The target is a segment of centrosome-associated protein 350, with the sequence: GSSGSSGVEHEQQVTESPSLASVPTADELFDFHIGDRVLIGNVQPGILRFKGETSFAKGFWAGVELDKPEGNNNGTYDGIAYFECKEKHGIFAPPQKISHIPENFDDYVDINEDEDSGPSSG

The starting binder is a nanobody (VHH), with the sequence: EVQLVESGGGLVQPGGSLRLSCAASGRTSILKAMGWYRQAPGKGRELVAGIDTVLDITGYADSVKGRFTISRDNAKNTLYLQMNSLRPEDTAVYYCAFSSRLLTKFELEGYDYWGQGTLVTVSS

The site combines hydrophobic strand residues of the target (I40, V43, W61, I91, F92 and A93) with more polar loops carrying E70, G71, N72, Y77 and D78. The nanobody meets it mainly through CDR2 and CDR3. Residues are numbered sequentially along each chain, not by an antibody scheme. All structures here are computed, so every effect on binding is a prediction rather than a measurement.

The first candidate carries K105R in CDR3, where the lysine rests against target Y77 and forms a salt bridge with target D78. The swap is expected to help, and this candidate becomes the working design. Arginine keeps both contacts, while binder E107 gains a hydrogen bond to target Y77. The benefit may therefore come from a subtle adjustment of the surrounding loop.

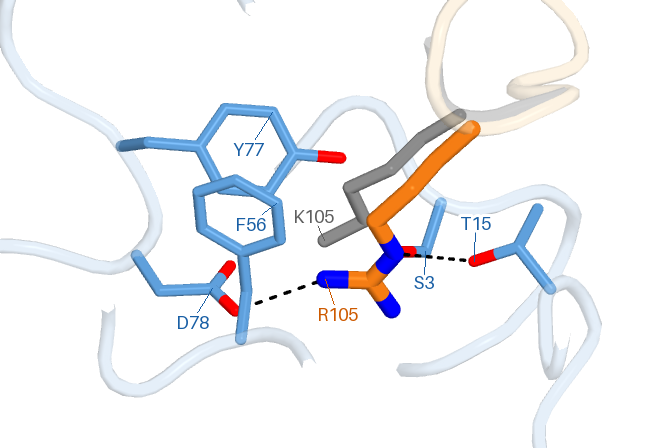
K105R near target F56, Y77 and D78, with the old side chain in gray laid onto the new pose, the new one in orange and target residues in blue. Only one of the repeated predictions is pictured each time, with dashes for its possible hydrogen bonds; only those that persist from model to model count as bonds in the text.

R101E reverses a charge in CDR3. The arginine lies against target E70 and the like-charged K88, and hydrogen-bonds to the backbone of target G71. This swap is expected to hurt badly, and no reliable complex emerges. Glutamate cannot donate that hydrogen bond and may also be repelled by target E70.

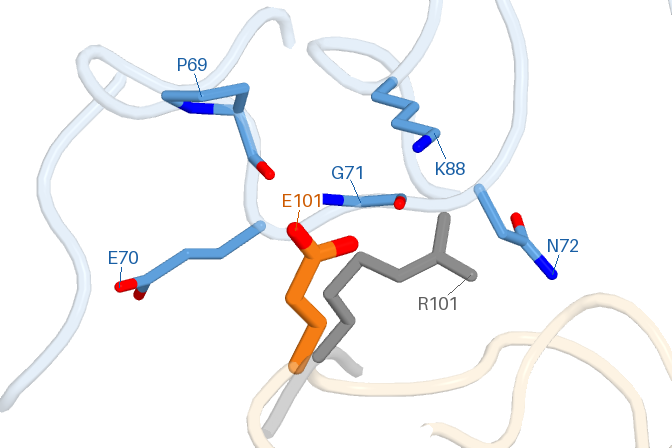
R101E laid onto the earlier pose, near target E70, G71 and K88.

E107R makes the opposite reversal, at the binder glutamate that hydrogen-bonds to target Y77. It is expected to hurt severely, leaving the binder's placement uncertain. A plausible cause is the loss of the carboxylate as an acceptor for the tyrosine hydroxyl.

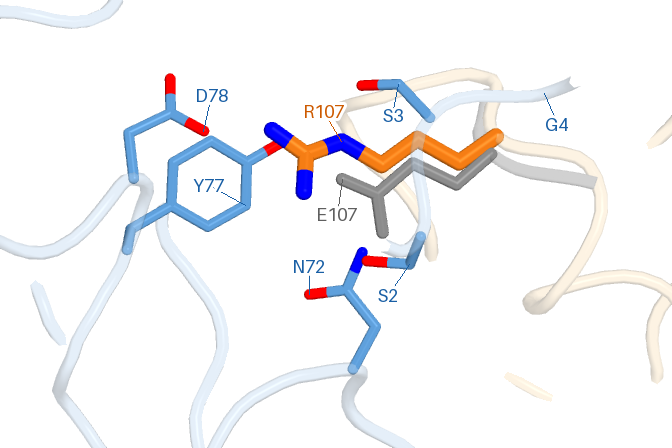
E107R laid onto the earlier pose, near target N72, Y77 and D78.

Binder T104 touches target W61 and hydrogen-bonds to the backbone of target F92. Making it purely hydrophobic with T104L is expected to hurt greatly. The candidate has no dependable pose, perhaps because leucine both lacks the hydroxyl and needs more room.

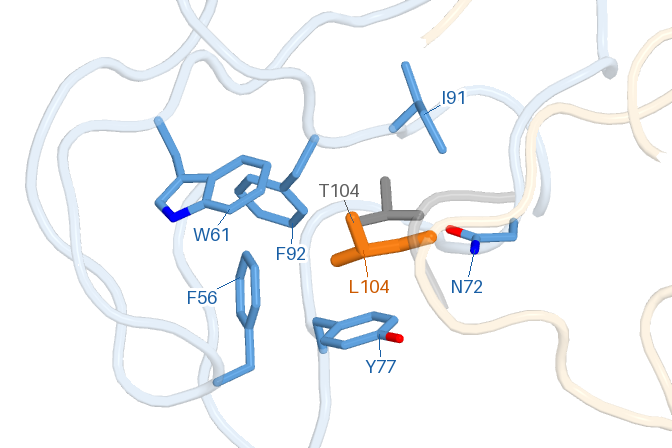
T104L among target F56, W61, I91 and F92.

The next candidate pairs R101S with E109P. Binder R101 contacts target E70, G71 and K88, whereas binder E109 has no lasting partner on the target. Together the swaps are expected to hurt badly, and the complex is poorly defined. Serine probably falls short of the arginine's contacts and proline could distort CDR3, but their effects cannot be separated.

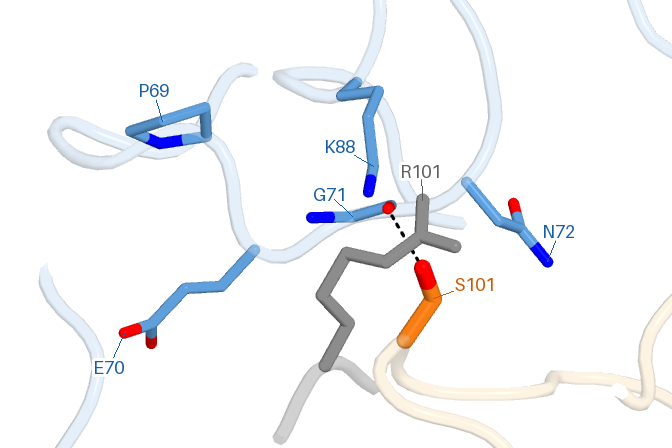
R101S beside target E70, G71 and K88.

R101Q and F106L replace the same arginine along with a CDR3 phenylalanine that makes no consistent target contact. The pair is expected to hurt heavily, with no trustworthy binding geometry. Lost arginine contacts could be responsible, though this candidate alone cannot exclude a role for the phenylalanine in shaping the loop.

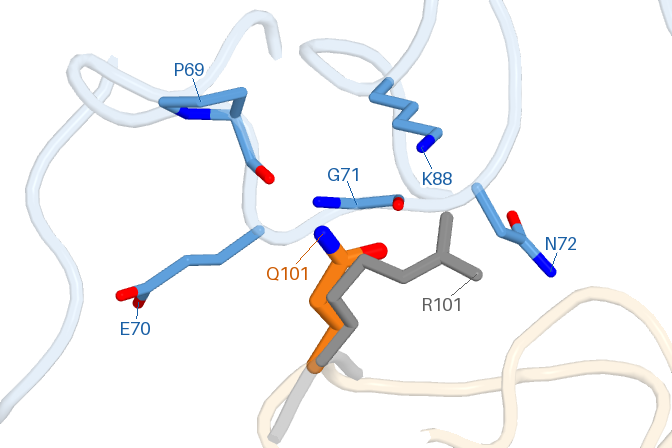
R101Q laid onto the earlier pose, near target E70, G71 and K88.

T104W puts a large aromatic side chain where the binder's threonine meets target W61 and the F92 backbone. The swap is expected to hurt severely, and the binder finds no clear placement. As with leucine, extra hydrophobic surface seems a poor exchange for a compact side chain that bonds to the strand.

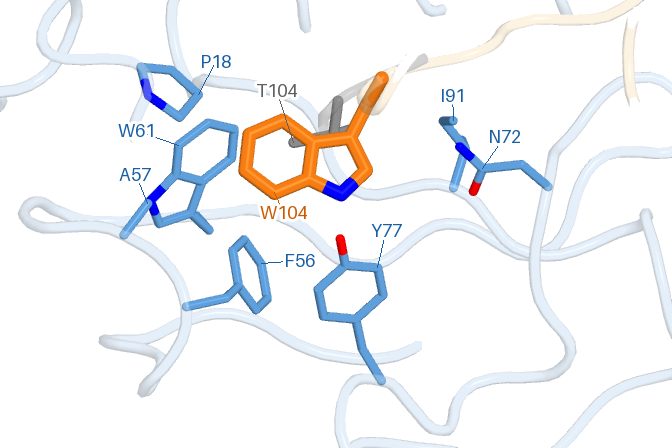
T104W among target F56, W61, Y77 and I91.

R101Q then appears alone, removing the arginine that contacts target E70, G71 and K88. It is expected to hurt greatly and gives no reliable pose, so F106L is not needed to explain the result of the earlier pair. Glutamine can donate hydrogen bonds, which suggests that arginine's reach or positive charge also matters.

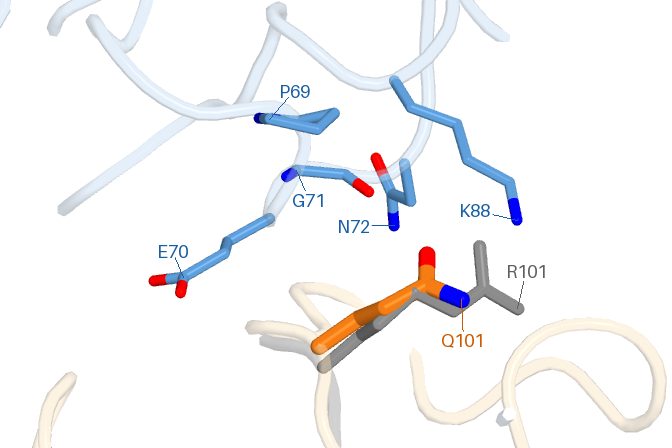
R101Q beside target P69, E70, G71 and K88.

With E107S, a small neutral residue replaces the binder glutamate bonded to target Y77. This is expected to hurt badly, and the modelled complex becomes uncertain. Since serine and arginine both fare poorly here, the missing glutamate is a likelier explanation than an unwelcome positive charge alone.

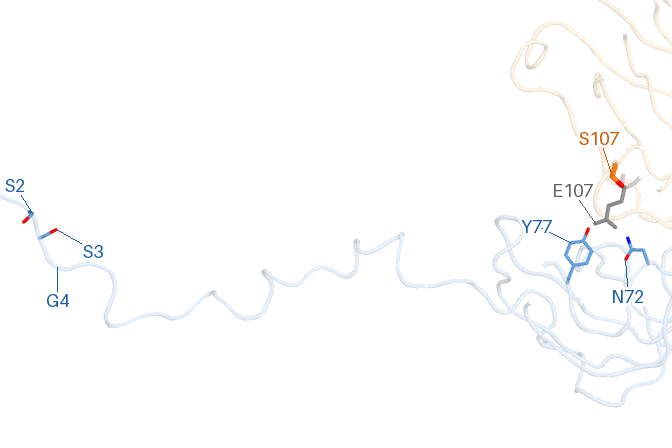
E107S near target N72 and Y77.

Another candidate combines E107S with L108T, changing the partner of target Y77 and a neighbouring leucine that has no persistent target contact. The combination is expected to hurt severely. No convincing pose appears, so the second swap evidently does not make up for the first.

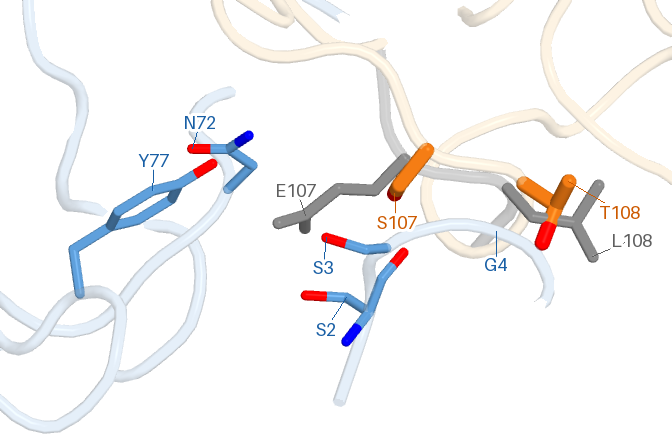
E107S and L108T laid onto the earlier pose, near target N72 and Y77.

R101Y offers a ring and a hydroxyl in place of the arginine lying along target E70, G71 and K88. It is expected to hurt heavily, again without a well-defined complex. Bulk and a hydrogen-bond donor apparently cannot stand in for a flexible chain tipped with a guanidinium group.

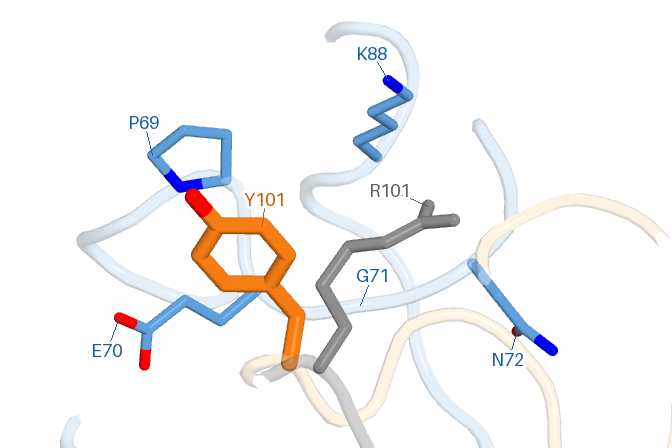
R101Y laid onto the earlier pose, near target E70, G71 and K88.

In CDR2, I57N changes an isoleucine that nestles against target W61 and P94. The swap is expected to hurt, and the working design still carries only K105R. Asparagine holds no steady contact with the target, although binder E107 picks up a hydrogen bond to target N72. The tryptophan and proline rings probably prefer a hydrocarbon neighbour to a polar amide.

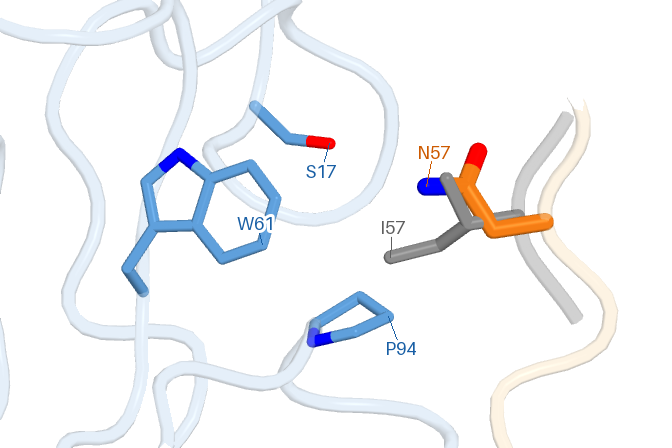
I57N beside target W61 and P94.

T53V in CDR2 and S100T in CDR3 arrive together. Binder T53 has no regular target contact, and binder S100 only grazes target E70. The pair is expected to help, and both swaps enter the working design. Neither residue gains a contact, but the pose shifts and binder R105 now also leans on target F56. An indirect effect on loop shape is possible, though the local contacts do not explain the gain and neither swap can take sole credit.

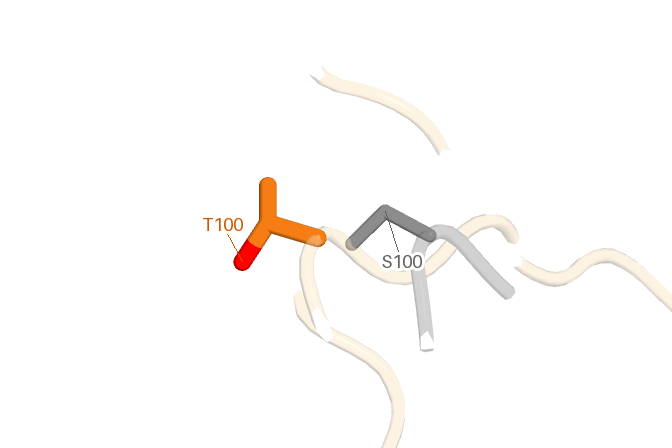
S100T, with no target residue near enough to be drawn.

L103R and T104Y alter adjacent CDR3 residues: the leucine touches target N72, and the threonine meets target W61 and the F92 backbone. These swaps are expected to hurt greatly, leaving no credible pose. Tyrosine fits the pattern of other bulky replacements at binder position 104, but the share due to L103R is unknown.

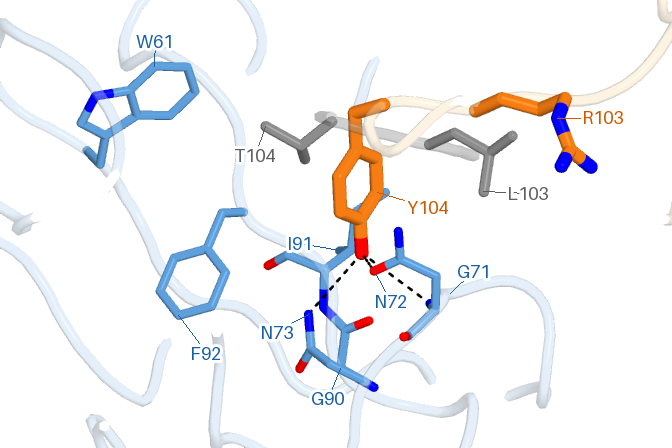
L103R and T104Y among target W61, N72, I91 and F92.

K32Y in CDR1 is paired with L55I in CDR2. The lysine brushes target Q44, E70 and E113, while the leucine sits on target I91, A93 and P94. The double swap is expected to hurt badly, and the binder's position is unresolved. Either the loss of a positive charge near acidic residues or altered branching against the hydrophobic patch could be at fault.

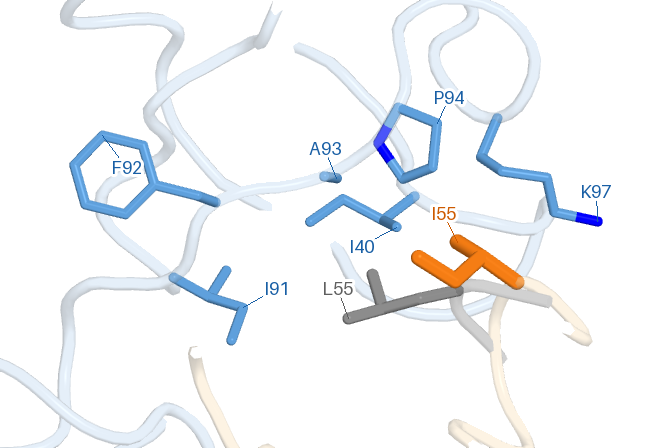
L55I laid onto the earlier pose, near target I91, A93 and P94.

R105T shortens the binder side chain that lies against target F56 and Y77 and forms a salt bridge with target D78. The swap is expected to help and is carried into the working design. Threonine gives up the salt bridge but still touches both rings. Elsewhere, binder R101, L102 and T104 gain packing against target G71, I40 and F56, respectively. A compact residue may let CDR3 settle closer, and an ion pair can be worth little when water competes for both charges.

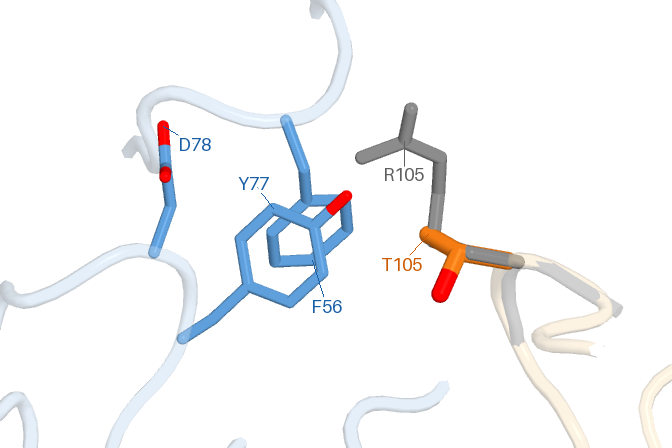
R105T beside target F56, Y77 and D78.

T104P comes with the reversal T105R. Binder T104 now touches target F56, W61 and F92 and bonds to the F92 backbone, while binder T105 rests on target F56 and Y77. The pair is expected to hurt severely, and no reliable complex remains. The previous working design held a pose with arginine at 105, which points to proline, probably through its missing hydroxyl or its constrained backbone.

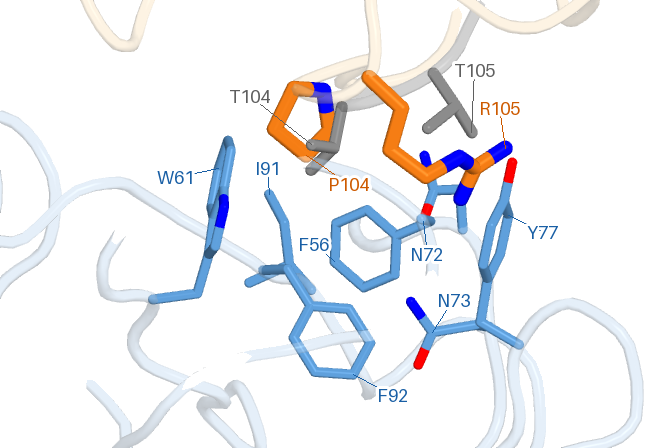
T104P and T105R among target F56, W61, Y77 and F92.

The best design overall differs from the start by T53V, S100T and K105T. Together these swaps are expected to help greatly, although the predicted interface is only moderately confident. Its sequence is: EVQLVESGGGLVQPGGSLRLSCAASGRTSILKAMGWYRQAPGKGRELVAGIDVVLDITGYADSVKGRFTISRDNAKNTLYLQMNSLRPEDTAVYYCAFSTRLLTTFELEGYDYWGQGTLVTVSS

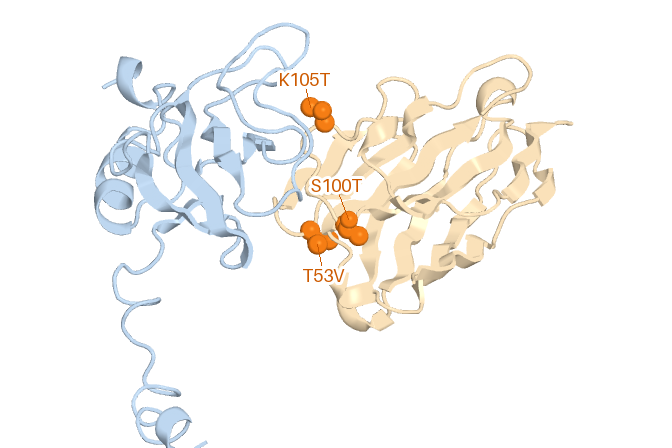
The whole final complex, with the target in pale blue, the binder in pale orange and side chains that differ from the start as orange spheres.

Against this target, the predictions favor precise polar contacts from CDR3 set among hydrophobic ones. Binder position 101 calls for arginine, reaching target E70 and the G71 backbone. Position 104 suits threonine, small enough to fit by target F56 and W61 while bonding to the F92 backbone. Position 107 prefers glutamate next to target N72 and Y77. At position 105, threonine against target F56 and Y77 is favored over the longer basic residues, and the salt bridge to target D78 appears dispensable.

In the models, binder V54, L55, I57 and L102 cover the target's nonpolar surface, with L102 also joining target E70 through a backbone hydrogen bond. Of these four, only I57 is varied alone, and it fares better than polar asparagine. Binder V53 and T100 are favored as a pair despite making little contact. The predictions argue against replacing binder R101 or E107, putting bulk or proline at 104, making 57 polar, or combining K32Y with L55I.